# Editing a helical minibinder against a bacterial nucleotidyltransferase domain

The site on this bacterial polymerase beta nucleotidyltransferase domain-containing protein poses a problem of mixed chemistry. It is mostly helical, with leucines, alanines and threonines lying among charged side chains. A binder has to cover the nonpolar surface while leaving those charges either paired or in water.

Target sequence: MAKLLTTFLIHPDTTFYQRELIRAAGTGLYTVQRVLARLEGAGLVVKAPRGNRVYYRANRDHPAFQDLKRAILKTFGLGDTLRAALTPLTGRVRLAFVYGSIARGEETGTSDIDLFLLGDLTLREAATLLGPVARELGREFNPTVYPLEEFRRKAKEGHHFIAEILRSDKIFLIGNQDELEGLAR

Starting design, a 71-residue minibinder: SEALERILRKTRADFAEIRLNVKEKMAERAKYEDPEKVKEESEFILEILEELETIALRKITRIYEEAARAQ

Structure prediction before any mutation:
């Protein structure tokens, strides 16, 4: 159920035929057919014939569409997975965010994850912590780690990378933009 | 682990909010559609949300414990 629903809600404008859904779910034909029938019966998925095949897509007009999408993202989304992994370090990490292509919505699903960490940790510690997350997500990280005092100094000096980061699109994992700007002053 | 319990509590609260929103939207729909059909669909959606919450809580716990052990 959850894998098929995820496929539809993450790709709401995509039509799928049954073979694609079987591949995405990693289960047998009759199980997929039963789940699709339940989803269609609840109005969450619409099917349409195309030639001698049937195609499926999410019903974006369903009243609960956005709520279900929010639930899927909380369960399988990159952000909540990373937040969970970083939580043991909350007292040591002041800020953490994703930037780069993923934060701009330009990533291809195979892009490495650009991660900025501000706090009392080393790059080696960050890499060790991220190992389980990399395995869970099937993706690699490009962590950048700054101690607080180094970040403040480079921000005041107008360091090119720090200035770029302050202006870039971000997905915050720990903290927010106001806090980041406050630390940069 | 106070930090883990805080995340789990936040996650449960987020799913509770999602369930409340769904219940409100389906109740509004029931004014204009067959209320028995809307009830069946609402119950199915709430069942899906319960399954997703269980998966989310289990995944958060596993990832936290693996990350904590790496420290």
């Amino acid at each position: 159920m959850a894998k098929l629903l995820t496929t539809f809600l993450i790709h709401p404008d995509t039509t799928f035929y049954q073979r694609e859904l079987i591949r995405a779910a990693g289960t047998g034909l009759y199980t997929v057919q039963r789940v699709l029938a339940r989803l269609e019966g609840a109005g969450l998925v619409v099917k349409a014939p195309r030639g001698n095949r049937v195609y499926y897509r999410a019903n974006r007009d369903h009243p609960a569409f956005q709520d279900l999408k929010r639930a899927i993202l909380k369960t399988f989304g990159l952000g909540d997975t990373l937040r969970a992994a970083l939580t043991p370090l909350t007292g040591r990490v002041r800020l953490a965010f994703v930037y780069g292509s993923i934060a701009r919505g330009e990533e291809t699903g195979t892009s490495d994850i650009d991660l900025f960490l501000l706090g009392d940790l080393t790059l080696r510690e960050a890499a060790t912590l991220l190992g389980p997350v990399a395995r869970e997500l099937g993706r690699e990280f490009n962590p950048t780690v700054y101690p607080l005092e180094e970040f403040r100094r480079k921000a005041k000096e107008g360091h090119h990378f720090i200035a770029e980061i302050l202006r870039s699109d971000k997905i915050f994992l720990i903290g927010n933009q106001d806090e980041l700007e406050g630390l940069a002053r | 682990s106070e930090a883990l319990e805080r995340i789990l509590r936040k996650t449960r609260a987020d799913f509770a909010e999602i369930r409340l929103n769904v219940k409100e939207k389906m109740a509004e729909r029931a004014k204009y559609e067959d209320p028995e059909k809307v009830k069946e669909e609402s119950e199915f959606i709430l069942e899906i949300l319960e399954e997703l919450e269980t998966i989310a809580l289990r995944k958060i716990t596993r990832i936290y414990e693996e990350a904590a052990r790496a420290q």

All structures here are computed, and every verdict on binding is a prediction drawn from a modelled interface, with nothing measured.

The binder lays two helices across the site. Helix 1 runs past target residues P63, D67, R70, K74 and T87, while helix 2 stretches from the target's R38, over T75, to L129. Each variant is built on the working design, meaning the best so far, and compared with it. Edits always refer to binder residues.

## 1. Y64→V

Y64, on helix 2, rests against target residues T87 and P88. Y64→V is predicted to make no difference to binding, and the working design stays as it is.

Valine gives up those partners and touches the target's A84 instead. Binder K59 also loses its hydrogen bonds and its salt bridge. The aromatic ring appears dispensable here, perhaps because a small nonpolar group finds other surface to cover.

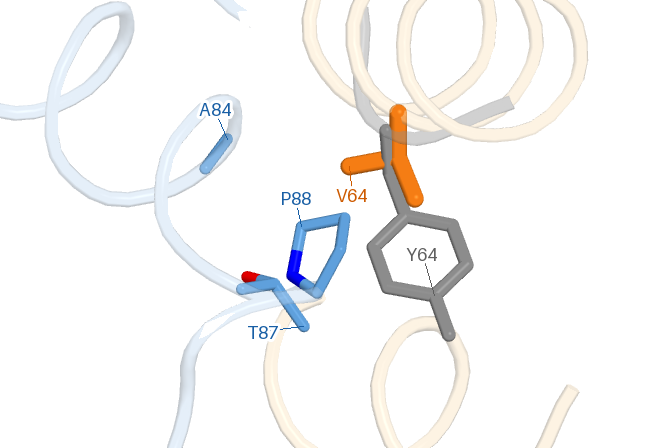
Y64→V near target A84, T87 and P88, with the old side chain in gray, the new one in orange and target residues in blue. These views use one predicted model apiece and draw its polar contacts as dashes; a bond that most other predictions lack is treated as absent in the text.

## 2. T54→S

T54, on helix 2, has no lasting contact with the target. Predicted affinity after T54→S stands level with that of the working design, so the edit is set aside.

Serine makes no steady contact either. The edit keeps the hydroxyl and removes a methyl group that the interface does not seem to use.

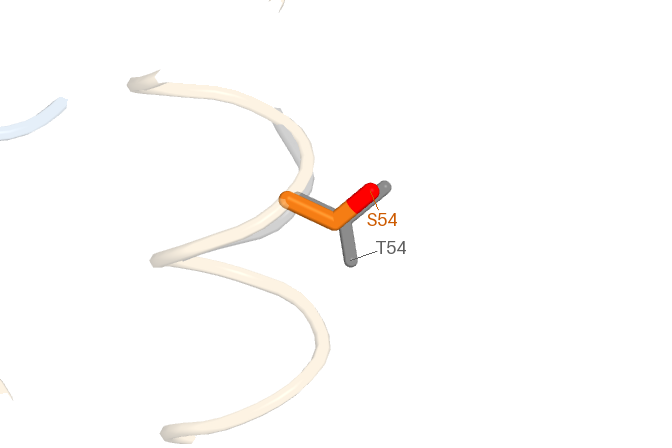
T54→S, with no target residue near enough to be drawn.

## 3. F15→V and Q71→V

F15, on helix 1, covers the target's A71. The binder's last residue, Q71, lies against target L129. In this variant the modelled association is weaker than in the working design, and neither edit is kept.

V15 has no steady partner, and V71 only grazes target P88, L89 and L129. Both replacements are shorter, so lost reach is a plausible cause, but the cost cannot be divided between them.

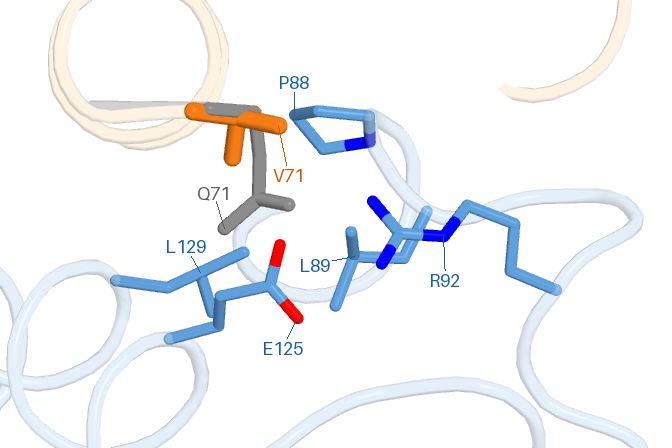
Q71→V with target P88, L89, R92, E125 and L129.

## 4. R29→K

R29, on helix 1, only brushes the target loop at H62 and P63. R29→K is expected to leave binding unchanged, and arginine stays.

Lysine skims the same residues. Both side chains are long, flexible and positive, and such a marginal contact apparently makes no special use of arginine's guanidinium group.

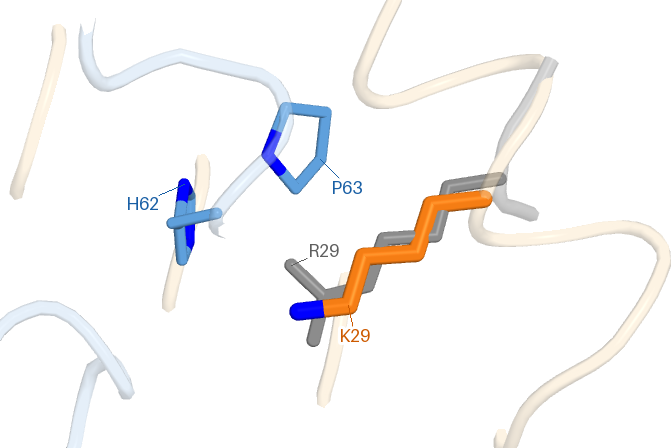
R29→K beside target H62 and P63.

## 5. R62→V

R62, on helix 2, forms a salt bridge with the target's E136. Computed affinity after R62→V falls below that of the working design, and the edit is dropped.

Valine has neither the length nor the charge to engage the glutamate, and it makes no steady contact. Binder K59 gains a salt bridge with target D80, while binder I48 loses target M1 and L5. The missing ion pair is the most direct explanation, though the lost packing may contribute.

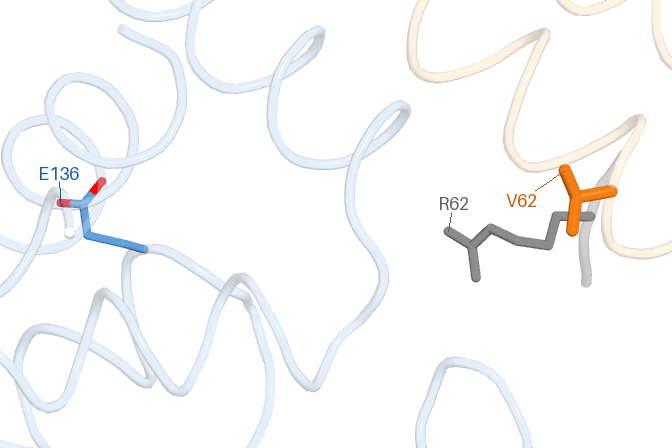
R62→V opposite target E136.

## 6. E66→F

E66, on helix 2, leans on the target's P132. In the E66→F variant, binding is predicted to be about as strong as in the working design, which is retained.

Phenylalanine keeps P132 and also reaches target E136. A ring against proline is reasonable chemistry, and the edit removes a negative charge near a target glutamate. Any benefit may be offset by binder K59 losing its hydrogen bonds and its packing against E136.

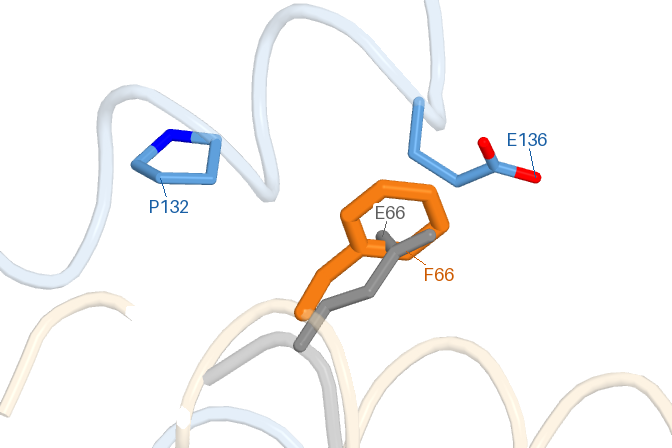
E66→F with target P132 and E136.

## 7. Q71→E

The binder's terminal Q71 touches target L129. Q71→E is predicted to impair binding, so glutamine remains.

Glutamate holds no steady contact, and farther away binder I48 and I55 lose target M1 and F76, respectively. Glutamate is almost the same size as glutamine, which points to charge: a carboxylate is costly to withdraw from water and gains little beside a leucine.

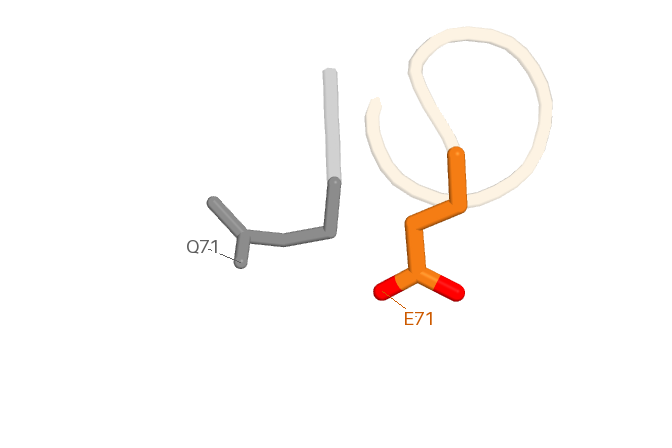
Q71→E, with the old binder laid onto the new pose and no target residue close enough to be drawn.

## 8. D14→E and A67→L

D14, on helix 1, forms salt bridges with target R70 and K74. A67, on helix 2, nestles against target A85 and L129. Predicted affinity after these edits is lower than that of the working design, and both are discarded.

E14 still pairs with K74 but no longer with R70. L67, despite its size, makes no steady contact. Leucine may be too bulky where alanine lets the helix approach closely, or the longer acid may be poorly placed. This variant cannot separate the two explanations.

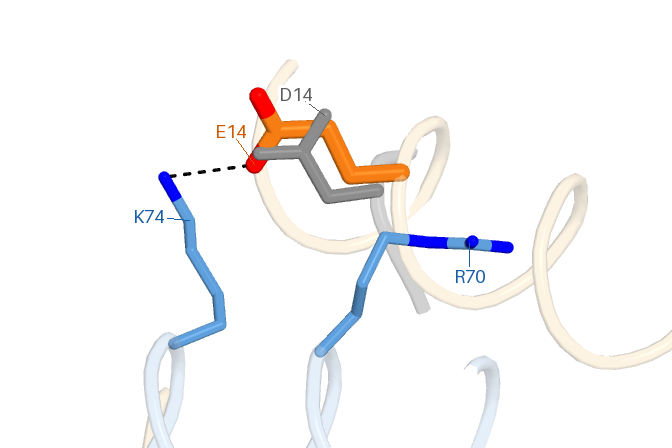
D14→E with target R70 and K74.

## 9. I60→S

I60, on helix 2, sits against the target's A84. In the I60→S variant, modelled binding is on a par with the working design, and the edit is not adopted.

Serine has only a glancing contact with A84, and no other contacts change. Since a small polar residue can stand in for isoleucine, this packing seems to contribute little.

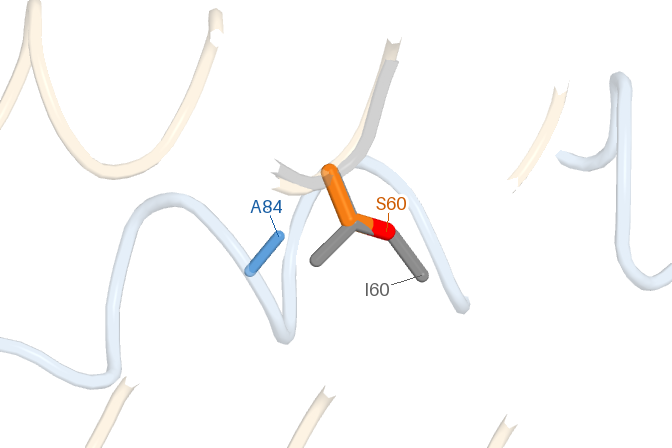
I60→S next to target A84.

## 10. T11→V

T11, on helix 1, has no persistent target partner. T11→V is predicted to improve binding, and this variant becomes the working design.

Valine has threonine's shape, with a methyl in place of the hydroxyl, and it only grazes target D80. Nearby, binder I7 gains target R83 and binder F15 gains target K74. Removing a polar group may help this face of helix 1 settle against the nonpolar stems of those side chains. The predicted gain comes even though binder K59 loses its hydrogen bonds and binder E47 loses its salt bridge with target R38.

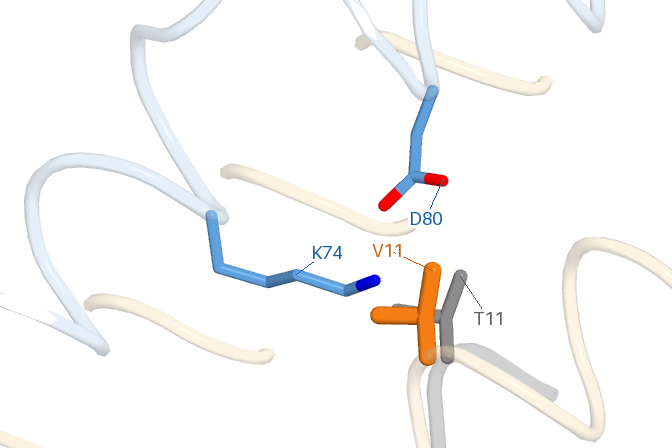
T11→V with target K74 and D80.

## 11. I7→V

In the working design, which now carries V11, I7 of helix 1 lies against target R83 and A84. Computed affinity after I7→V stands far below that of the working design, so isoleucine stays.

Valine is only one carbon smaller, yet it makes no steady contact. Binder F15 also loses target K74, and binder D14 loses its salt bridge with target R70. Isoleucine's extra reach likely anchors this end of the helix, so that shortening it disturbs contacts farther along.

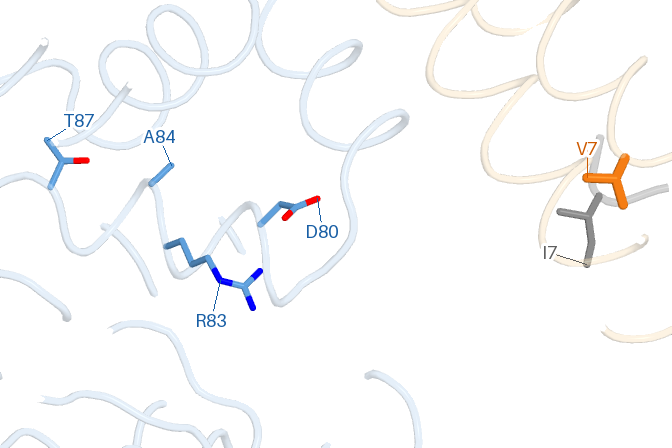
I7→V with target D80, R83, A84 and T87.

## 12. L52→I

L52, midway along helix 2, fits among target A71, I72, T75 and F76 and has a backbone hydrogen bond to T75. In the L52→I variant, binding is predicted to be much weaker than in the working design, and leucine is kept.

Isoleucine retains A71, I72 and T75 but loses F76 and the hydrogen bond. On helix 1, I7 shifts from target R83 and A84 to T87, and F15 loses target K74. Because the two residues are isomers, shape is the likely cause: branching next to the backbone may keep isoleucine from seating as leucine does.

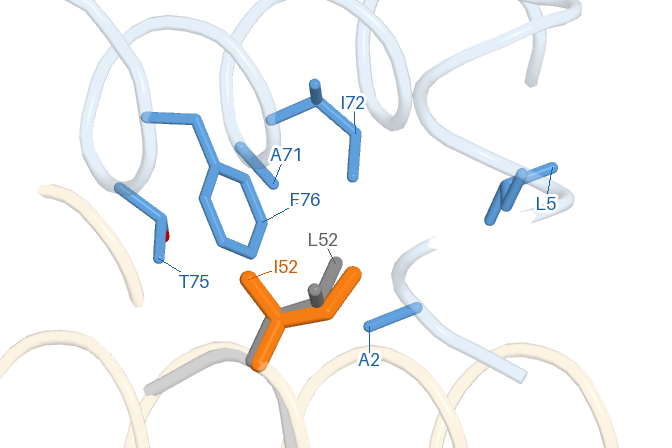
L52→I among target A2, L5, A71, I72, T75 and F76.

## 13. I7→V and E24→V

Both positions are on helix 1, where I7 contacts target R83 and A84 and E24 has no steady partner. Together, these edits are expected to impair binding severely, and neither is carried forward.

Neither valine holds a target contact. The salt bridges from binder D14 to target R70 and from binder R62 to target E136 also disappear. I7→V alone produces a large predicted loss, so it could account for this result. E24→V offers no evident rescue, and its own effect is unknown.

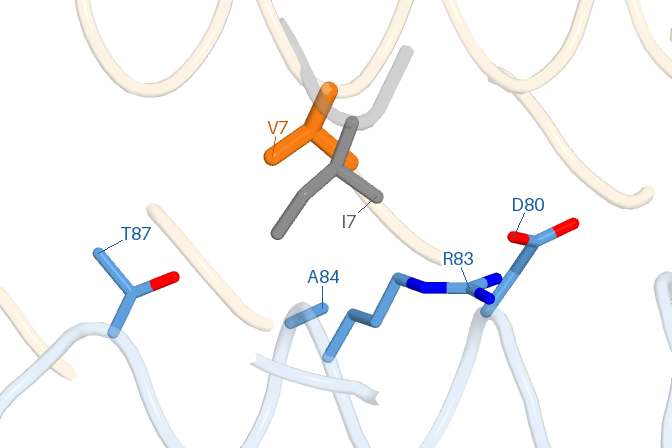
I7→V, from the variant that also carries E24→V, with target D80, R83, A84 and T87.

## 14. I45→V

I45, on helix 2, contacts target L44 and L68. Predicted affinity after I45→V is level with that of the working design, which remains in place.

Valine keeps L68 and trades L44 for target A64, while neighbouring binder F44 picks up target L44. The shortening that is so costly at position 7 is tolerated here, perhaps because the nonpolar surface stays covered.

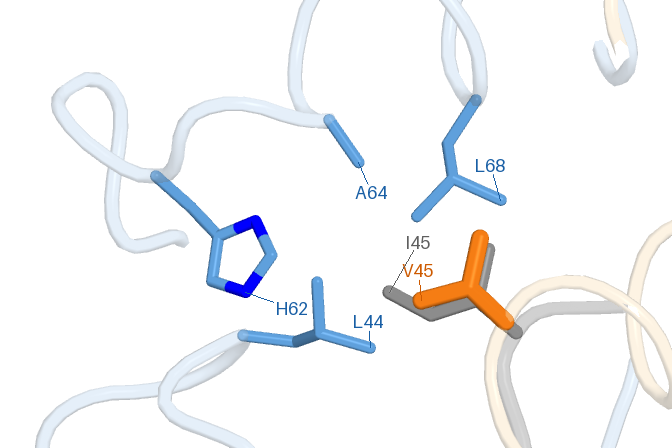
I45→V with target L44, H62, A64 and L68.

## 15. N21→S and E66→L

N21, on helix 1, lightly touches target D67 and R70. E66, on helix 2, rests on target P132. In this variant the modelled association is stronger than in the working design, and both edits are carried forward.

S21 forms a hydrogen bond with D67, and L66 spans target P132 and E136. Binder I63 gains target L137, and binder E47 recovers its salt bridge with target R38, although binder D14 and E17 lose theirs with R70.

A hydroxyl is a good donor for aspartate, and leucine removes possible repulsion with E136. Neither edit can take the credit alone. Phenylalanine at position 66 reaches the same target residues with no predicted gain, so removing the charge need not be enough.

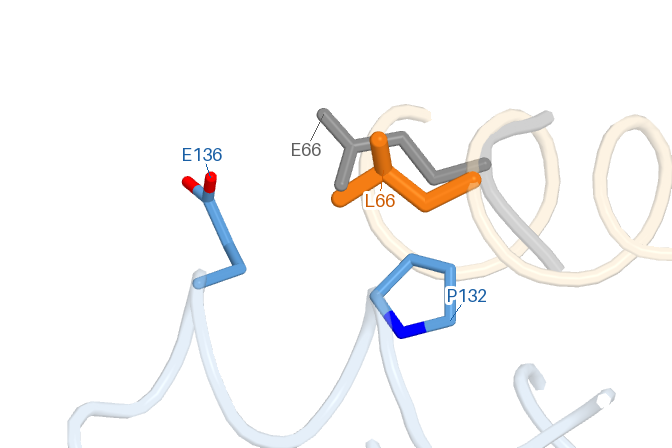
E66→L with target P132 and E136.

## 16. S21→A and Y64→I

S21, on helix 1, is hydrogen-bonded to target D67, and Y64, on helix 2, touches target T87. These edits are predicted to weaken binding, so the working design keeps serine and tyrosine.

A21 cannot make the side-chain hydrogen bond and only brushes D67 and R70. I64 contacts target A84 instead of T87, while binder I63 and A67 lose target L137 and L129, respectively. Valine at position 64 has no predicted effect in the starting design, which casts suspicion on the missing hydroxyl at 21. However, both the replacement and the background differ, so isoleucine may share the blame.

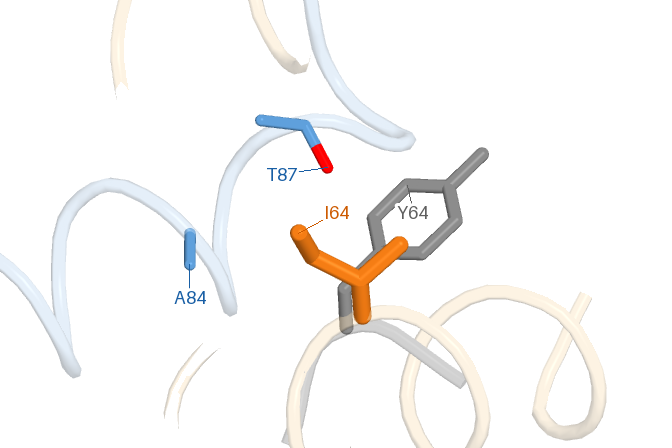
Y64→I with target A84 and T87.

## The resulting design

The best design overall comes from variant 15 and carries T11→V, N21→S and E66→L. It is predicted to bind far better than the starting design, and its interface is modelled with confidence.

Final sequence: SEALERILRKVRADFAEIRLSVKEKMAERAKYEDPEKVKEESEFILEILEELETIALRKITRIYELAARAQ

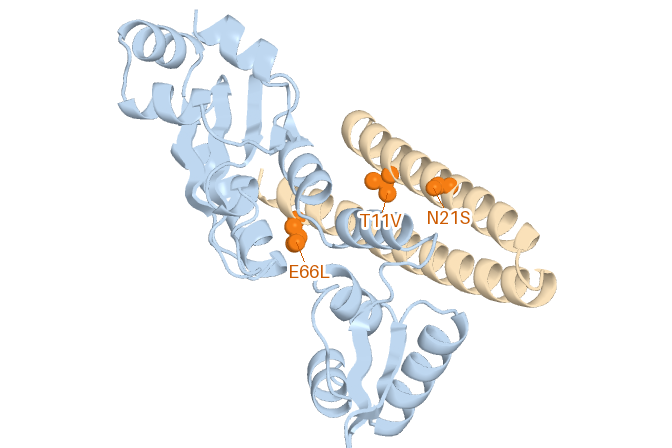
The whole final complex, with the target in pale blue, the binder in pale orange and the side chains that differ from the start as orange spheres.

## What this target asks of a binder

The predictions favor precisely shaped nonpolar side chains at two binder positions: isoleucine at 7, reaching target R83 and A84, and leucine at 52, seated among target A71, I72, T75 and F76. They also prefer valine to threonine at 11. Binder F44, I18 and I63 contribute packing in the model, but no edit tests them.

Among polar residues, the predictions favor arginine at 62 opposite target E136 and neutral glutamine at 71 beside target L129. Serine at 21, bonding to target D67, and leucine at 66, covering target P132, are supported as a pair. Positions 29, 45, 54, 60 and 64 each tolerate the substitution tried there on its own.

The changes to avoid, on these predictions, are shortening position 7, moving the branch at 52, putting valine at 62 and placing an acid at 71. F15 and a small residue at 67 are also best retained, though the evidence for each comes only from paired edits.